The starting design, an 89-residue helical minibinder, lay with its second and third helices against a hemerythrin-like domain-containing protein from Planctomycetota.

Target sequence: MEIFQTLKKDHKIVLDLLEKMENSSERARKTREQSYSKFKKEIMQHMHGEESTFYKFLLQHDDMKELVYEAIEEHRTVRLSLPDLDSKDVTDEQWKPILTVVAELVKHHISEEEDELFEKAQEFIDEETDQQLVSEFETAKQEAEISV

Starting design: MSKLDKKIKKEVKKLIAKVKKILGKVDPKFAQRIIYLQRLYISNLENPKLSKEIAELTLFYFRKFQKKHPKMRKEAKEFEDEFKKIVSQ

Structure prediction before any mutation:
Amino acid sequence: MEIFQTLKKDHKIVLDLLEKMENSSERARKTREQSYSKFKKEIMQHMHGEESTFYKFLLQHDDMKELVYEAIEEHRTVRLSLPDLDSKDVTDEQWKPILTVVAELVKHHISEEEDELFEKAQEFIDEETDQQLVSEFETAKQEAEISV
Amino acid sequence: MSKLDKKIKKEVKKLIAKVKKILGKVDPKFAQRIIYLQRLYISNLENPKLSKEIAELTLFYFRKFQKKHPKMRKEAKEFEDEFKKIVSQ
Repeated sequence: MEIFQTLKKDHKIVLDLLEKMENSSERARKTREQSYSKFKKEIMQHMHGEESTFYKFLLQHDDMKELVYEAIEEHRTVRLSLPDLDSKDVTDEQWKPILTVVAELVKHHISEEEDELFEKAQEFIDEETDQQLVSEFETAKQEAEISV
Repeated sequence: MSKLDKKIKKEVKKLIAKVKKILGKVDPKFAQRIIYLQRLYISNLENPKLSKEIAELTLFYFRKFQKKHPKMRKEAKEFEDEFKKIVSQ
């Protein structure tokens, strides 16, 4: 199913950026700044795309509502944590501990989504819906990039 | 800082210690998510809209912990209720 592979591709990008930042030395200012800037862009566009397309579709199905509402709450939590990181210089001794908690929030969310939410969602997605969701998701991500 | 804010901060810090000691033994990563949100809550008491949202998310993760760890439901529910009482002052 292409929508799941499309979402998993974004998840991999985000997880790789988090790993790069978590493994970076305290003195790796340029690496941390560049990776964080890209991580923030990728996760914010991804969450907007999911909420406005994939989650919106799934909410039409009562069986999916609990899982989707929980995923939205997890998205809200990630969004609330980003200003906390933004307020600190990437070489601040508190930056990496906070990043580690944010990474665990993101990893937890991705794991539940890929293991449970996708498994249940596939019964509601036929080939035509799959193609439409992929197109809508990619468009919604692009709109988030332009929007402030 | 107001007298109420100082009281809330003190009460939340005591609850953080309980969460770490009791829930942290069962699932330290999950407990750390709850603790992070509790700390974020007390750091934002001056912003009522933001602190209310953080409190709601903290309560959400207490309930999620109860679902994930049914054997700890009583303890996690007691901590959820304690936090709810603190934030509703």

The binder's helix 2 reached target residues including Asp84, Val101, Leu105 and His108. Its helix 3 ran past the target's Leu80 and Thr77 toward an acidic patch formed by Glu66, Glu70, Glu74 and Glu112. All structures and the effects of all edits were computed rather than measured. Each mutant was made from the running best, and its edits were carried forward only where stated.

## Mutant E75Q

The binder's Glu75, in helix 4, had no lasting contact with the target. Predicted affinity for the E75Q mutant stayed about the same. Gln75 made no contact either, so this charge probably mattered little.

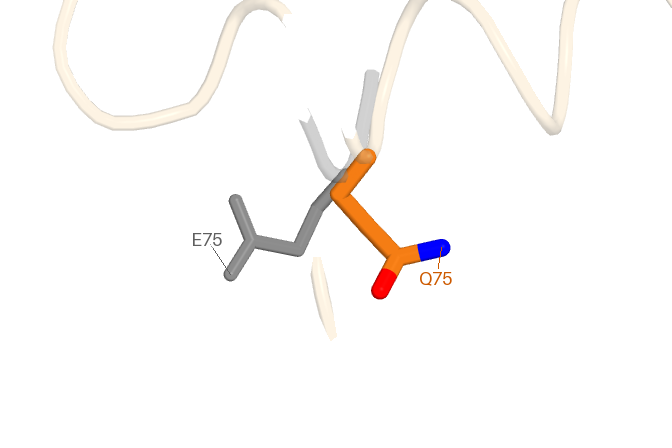
E75Q, with the old side chain gray and the new one orange; target residues, blue in other close-ups, are too distant to appear. Only one of the repeated predictions is pictured each time, with dashes for its possible hydrogen bonds; the description keeps to bonds found in a majority of the models.

## Mutant L50Y with E78K

L50Y replaced a helix 3 leucine that grazed the target's Leu80, while E78K lay off the interface in helix 4. Modelled binding was stronger than that of the running best, and both edits were kept. Tyr50 rested against Leu80 and hydrogen-bonded to its backbone, and the binder's Ile54 also met that leucine. Lys78 touched nothing, making the tyrosine the likelier cause, although it was not tested alone.

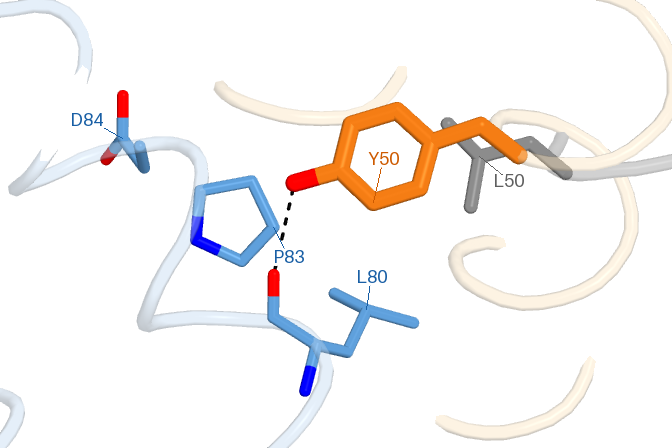
L50Y beside target residues Leu80, Pro83 and Asp84.

## Mutant N47D

The binder's Asn47 occupied a loop clear of the target. With N47D, affinity was expected to stay put. Asp47 found no partner, which probably left the new charge with little influence.

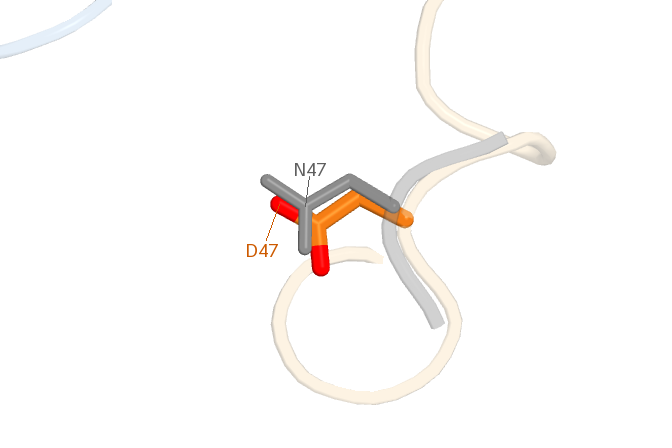
N47D, with no target residue near enough to draw.

## Mutant E56R with K64E

These edits reversed charges on helix 3. Glu56 had formed a salt bridge with the target's Arg76, while Lys64 paired with its Glu70, Glu74 and Glu112 and leaned on His108. The computed verdict was a large loss. The mutant could not be placed reliably on the target. Both reversals would bring like charges together, suggesting repulsion, but their shares could not be separated.

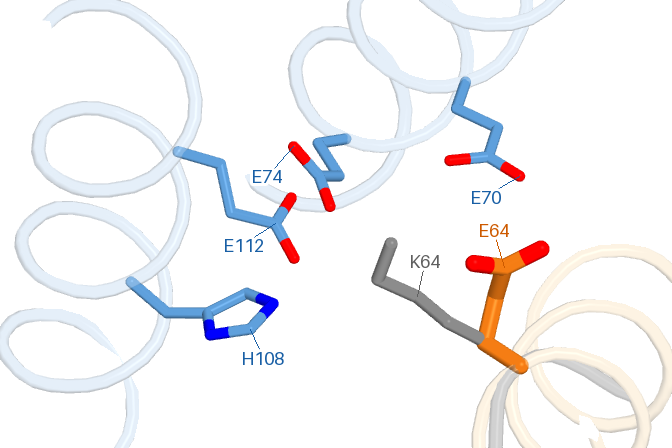
K64E, overlaid on the earlier design's pose, with target residues Glu70, Glu74, His108 and Glu112.

## Mutant Y61F

Y61F removed the hydroxyl from a helix 3 tyrosine resting on the target's Thr77. Predicted affinity went down. Phe61 still met Thr77, but the binder's Phe60 lost touch with the target's Glu74. The hydroxyl may suit these partly polar surroundings, though the contacts offered no clear explanation.

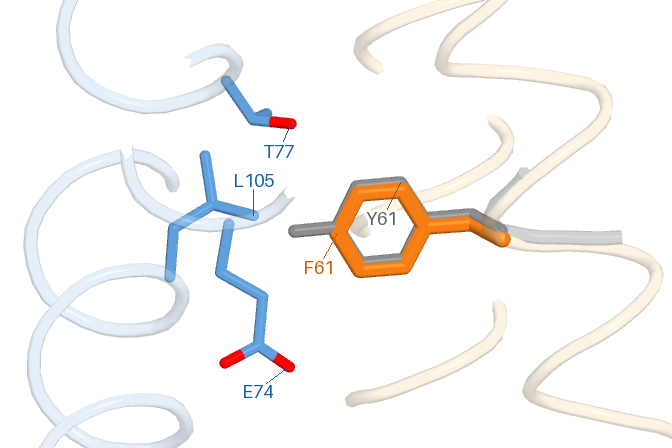
Y61F among target residues Glu74, Thr77 and Leu105.

## Mutant K20A

K20A shortened a helix 1 lysine that did not engage the target. Modelled binding was on par with that of the running best. Ala20 also lay outside the interface, and alanine generally sits comfortably in helices.

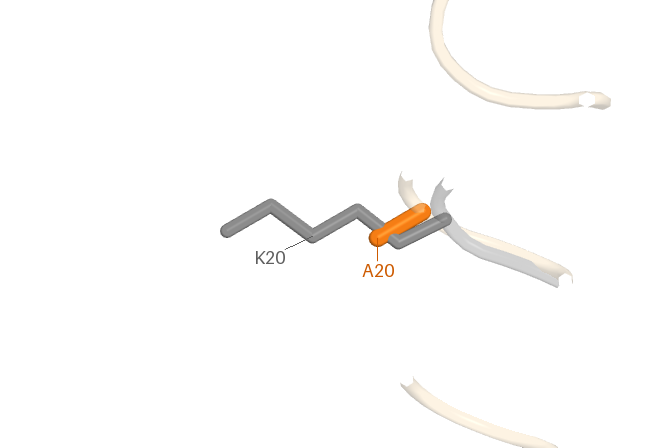
K20A, with no target residue within drawing range.

## Mutant K67Q

The binder's Lys67, on helix 3, formed salt bridges with the target's Glu66 and Glu70. With K67Q, affinity was expected to decrease. Gln67 held neither partner. The binder's Tyr61 gained a hydrogen bond to the target's Thr77, while its Phe60 left the target's Glu74. Weaker attraction to the acidic patch probably contributed, perhaps together with this shift in packing.

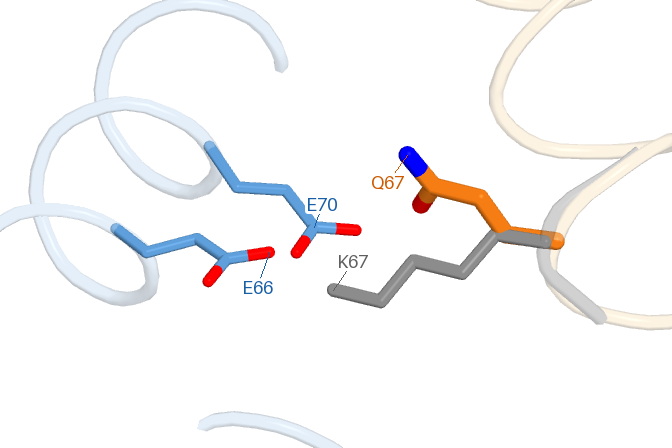
K67Q opposite target residues Glu66 and Glu70.

## Mutant K64F

K64F put an aromatic ring in place of the helix 3 lysine held among the target's Glu70, Glu74, Glu112 and His108. The prediction was a heavy loss. Phe64 lay against His108 and Glu112 but could form no salt bridges. Packing apparently could not substitute for a positive charge amid these carboxylates.

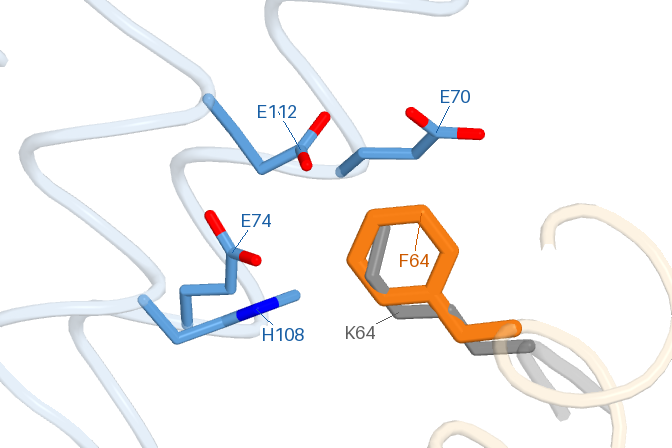
K64F among target residues Glu70, Glu74, His108 and Glu112.

## Mutant Q32E

The binder's Gln32, on helix 2, rested against the target's Val101 in the running best. Predicted affinity for Q32E fell sharply. Glu32 only brushed the valine. Since the side chains are similar in size, charge was the likely cause: a carboxylate is costly to shield from water, and this target face was already acidic.

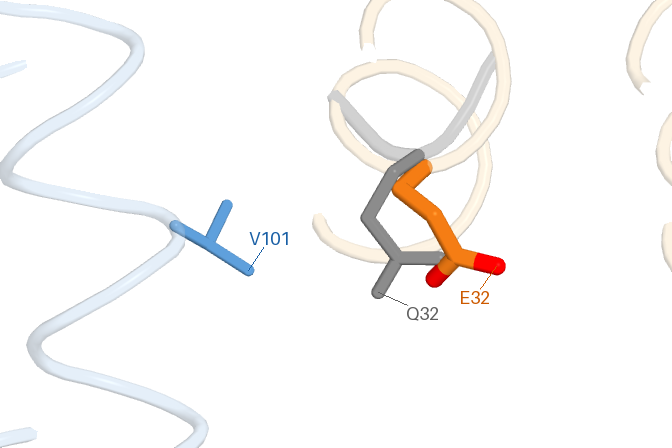
Q32E next to the target's Val101.

## Mutant L40M with F60Y

The binder's Leu40, on helix 2, met the target's Asp84, and Phe60, on helix 3, lay across the target's Glu70, Glu73 and Glu74. With both replaced, modelled binding was far weaker than that of the running best. Met40 merely skimmed the target's Leu80, Ser81 and Asp84, and Tyr60 lost Glu74. The binder's Tyr36 stopped packing against Asp84, and its Glu53 left the target's Arg76 and Leu80. The fit seemed broadly disturbed, though neither edit could be singled out.

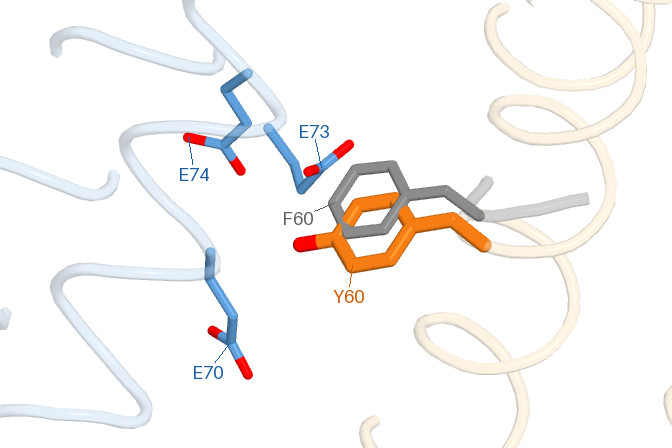
F60Y against target residues Glu70, Glu73 and Glu74.

## Mutant R33M

The binder's Arg33, on helix 2, touched the target's Leu105 and His108, hydrogen-bonding to the latter. With R33M, affinity was expected to increase, and the edit was carried forward. Met33 settled against the target's Glu104, Leu105 and His108, while the binder's Phe30 reached His108 and its Tyr36 reached Leu105. Better nonpolar packing probably outweighed the lost hydrogen bond.

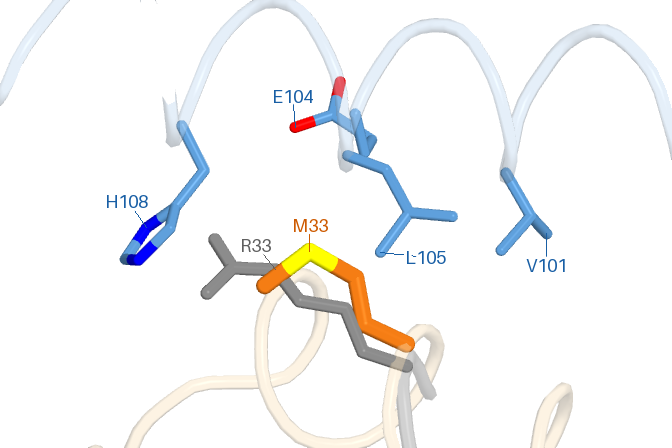
R33M with target residues Val101, Glu104, Leu105 and His108.

## Mutant L57M with K67N

On the binder's helix 3, Leu57 touched the target's Glu73, Arg76 and Thr77, and Lys67 paired with the target's Glu66 and Glu70. The computed verdict on replacing both was neutral. Met57 kept the same neighbours, Asn67 had none, and the binder's Gln32 and Ile54 left the target's Val101 and Leu80, respectively. Methionine may have offset the lost salt bridges, or asparagine may be better tolerated than glutamine; the contacts did not settle this.

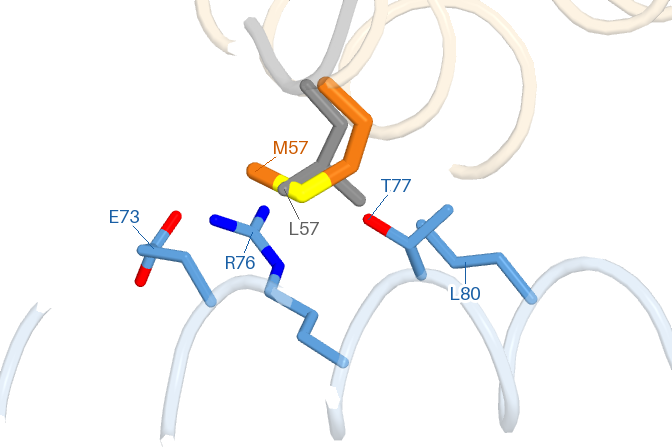
L57M with target residues Glu73, Arg76, Thr77 and Leu80.

## Mutant L37F

L37F enlarged a helix 2 leucine that sat against the target's Thr77. Predicted affinity dropped steeply. Phe37 kept Thr77 and reached the target's Leu105, but the binder's Tyr36 lost Leu105 and its Met33 lost the target's His108. Contacts along the binder's helix 3 also rearranged. The ring probably crowded a closely fitted region.

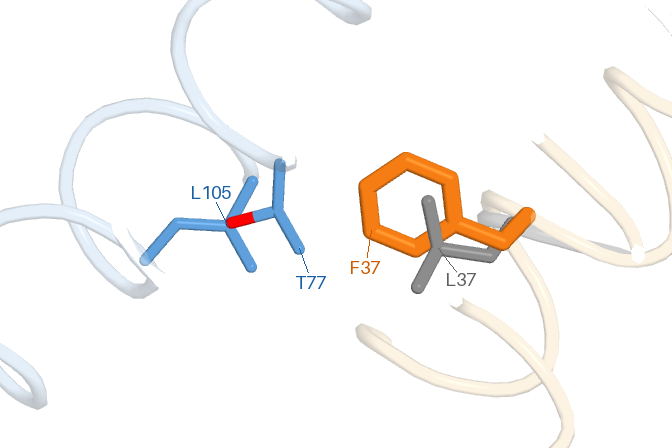
L37F near target residues Thr77 and Leu105.

## Mutant F60H

F60H placed a smaller, polar ring where helix 3 covered the target's Glu70, Glu73 and Glu74. Modelled binding was weaker than that of the running best. His60 kept Glu70 and hydrogen-bonded to Glu74 but left Glu73. The binder's Lys29 gained a salt bridge to the target's Glu104, yet its Gln32 and Tyr36 lost nonpolar contacts. The new polar interactions apparently did not repay the lost packing.

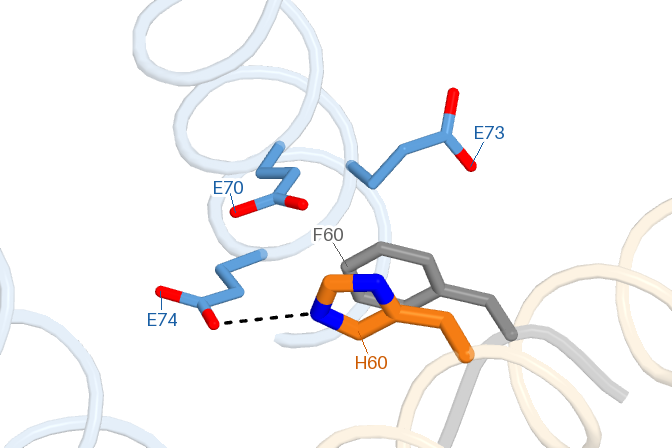
F60H against target residues Glu70, Glu73 and Glu74.

## Mutant K67R

K67R exchanged the helix 3 lysine bridging the target's Glu66 and Glu70 for another basic residue. Affinity was expected to hold steady. Arg67 paired with Glu70 alone, suggesting that the link to Glu66 was dispensable.

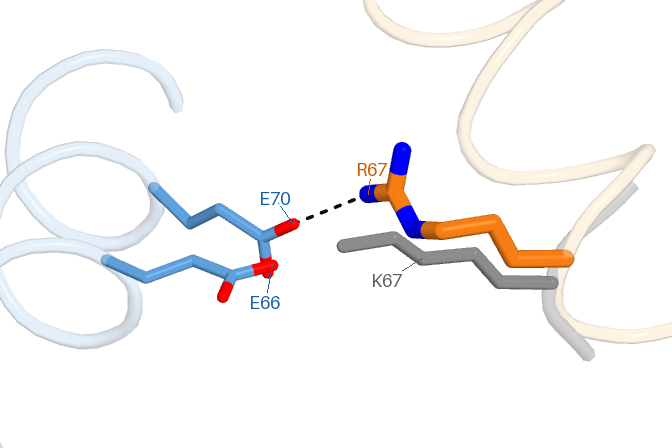
K67R opposite target residues Glu66 and Glu70.

## Mutant L57V

L57V shortened the helix 3 leucine lying on the target's Glu73, Arg76 and Thr77. The prediction was a gain, and this mutant became the running best. Val57 kept Arg76 and Thr77 and exchanged Glu73 for the target's Leu80, while the binder's Gln32 and Ile54 lost their contacts. A compact side chain may have seated the helix better, although the contacts alone did not explain the gain.

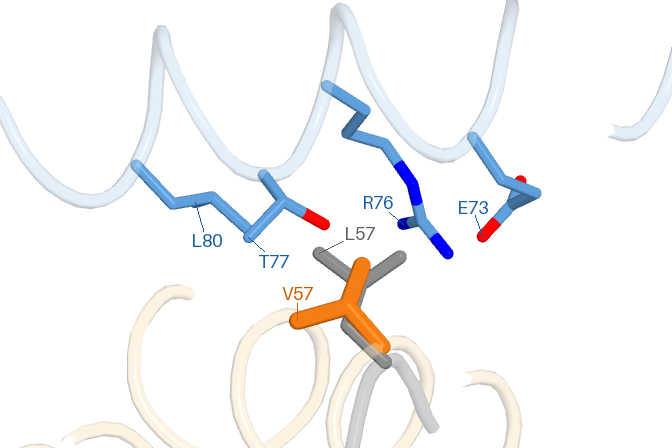
L57V with target residues Glu73, Arg76, Thr77 and Leu80.

## Mutant F30Y

The binder's Phe30, on helix 2, leaned on the target's His108. Predicted affinity for F30Y was essentially unchanged. Tyr30 preserved that contact, although the binder's Lys64 drew away from the histidine. The hydroxyl seemed to add nothing useful.

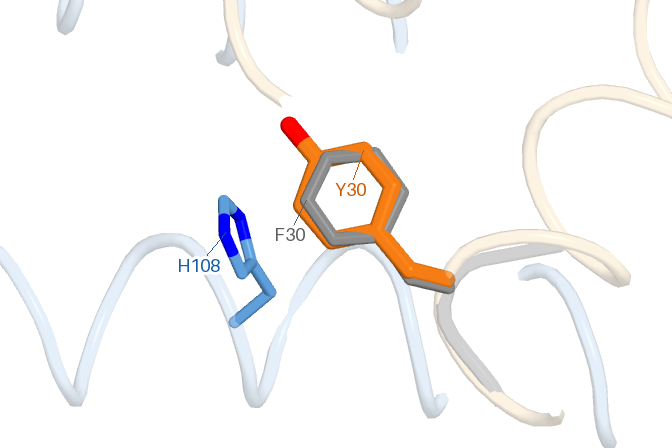
F30Y beside the target's His108.

## Mutant M33F

M33F replaced the helix 2 methionine nestled against the target's Glu104, Leu105 and His108. Modelled binding roughly matched that of the running best. Phe33 retained these partners, the binder's Lys29 formed a salt bridge with Glu104, and its Gln32 regained the target's Val101. This site apparently accepted either nonpolar shape.

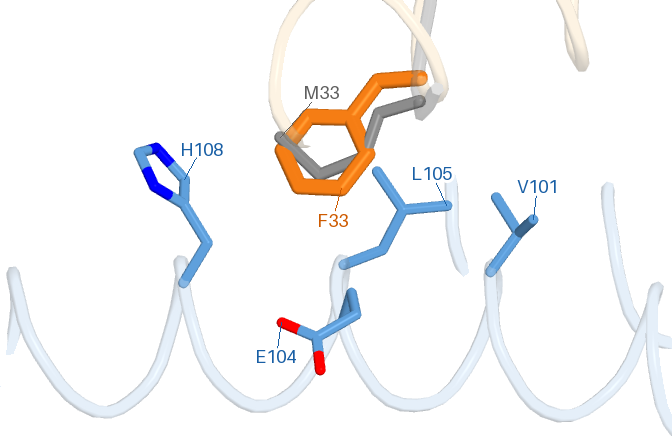
M33F with target residues Val101, Glu104, Leu105 and His108.

## Mutant K29M with E53K

The binder's Lys29, on helix 2, touched the target's Glu104, while Glu53, on helix 3, paired with the target's Arg76 and lay against Leu80. With both edits, affinity was expected to decrease. Met29 and Lys53 kept the packing, but the salt bridge disappeared. Placing lysine near Arg76 was a plausible cause, as was removing a positive charge near Glu104; neither was isolated.

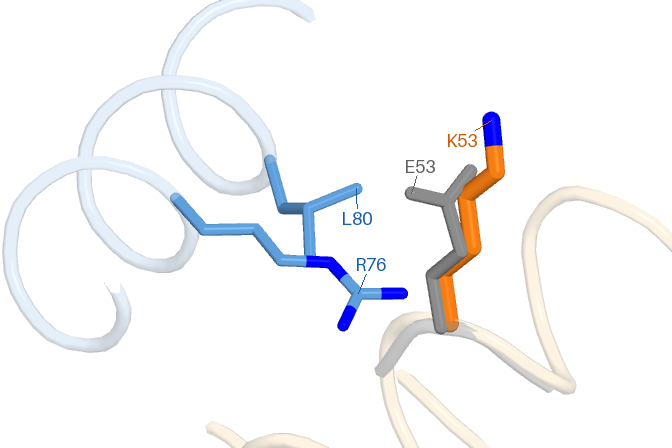
E53K near target residues Arg76 and Leu80.

## The final design and the target's preferences

The best design carried R33M, L50Y, L57V and E78K. It was predicted to bind far better than the start, through a confidently modelled interface.

Final design: MSKLDKKIKKEVKKLIAKVKKILGKVDPKFAQMIIYLQRLYISNLENPKYSKEIAEVTLFYFRKFQKKHPKMRKEAKKFEDEFKKIVSQ

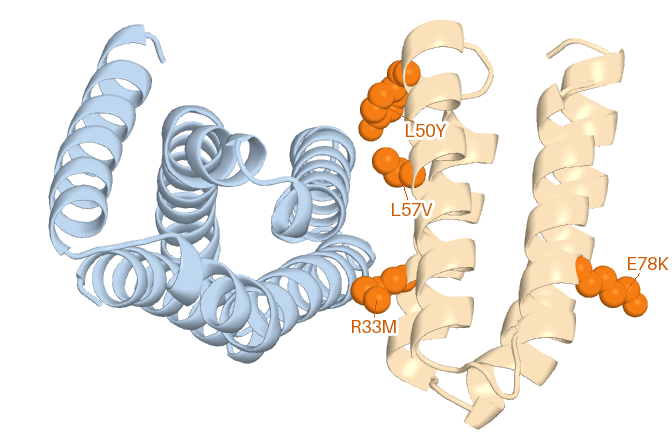
The final complex, with the target pale blue, the binder pale orange and side chains that differ from the start as orange spheres.

The predictions favored a binder combining matched charges with close packing. The target's acidic patch called for lysine at binder position 64 and, less strictly, lysine or arginine at 67. Glutamates at 53 and 56 complemented the target's Arg76, though neither was changed alone.

On the binder's helix 2, the predictions favored methionine or phenylalanine at 33, leucine at 37 and neutral glutamine at 32, with either phenylalanine or tyrosine at 30. Its Tyr36 made broad contact but was never varied. On helix 3, they favored valine at 57, phenylalanine at 60, tyrosine at 61 and probably tyrosine at 50, within reach of the target's backbone.

The changes to avoid, by the same predictions, were removing the positive charge at 64, adding a negative one at 32, enlarging 37 to a ring, making the ring at 60 more polar and stripping the hydroxyl from 61. Single edits away from the interface made little difference.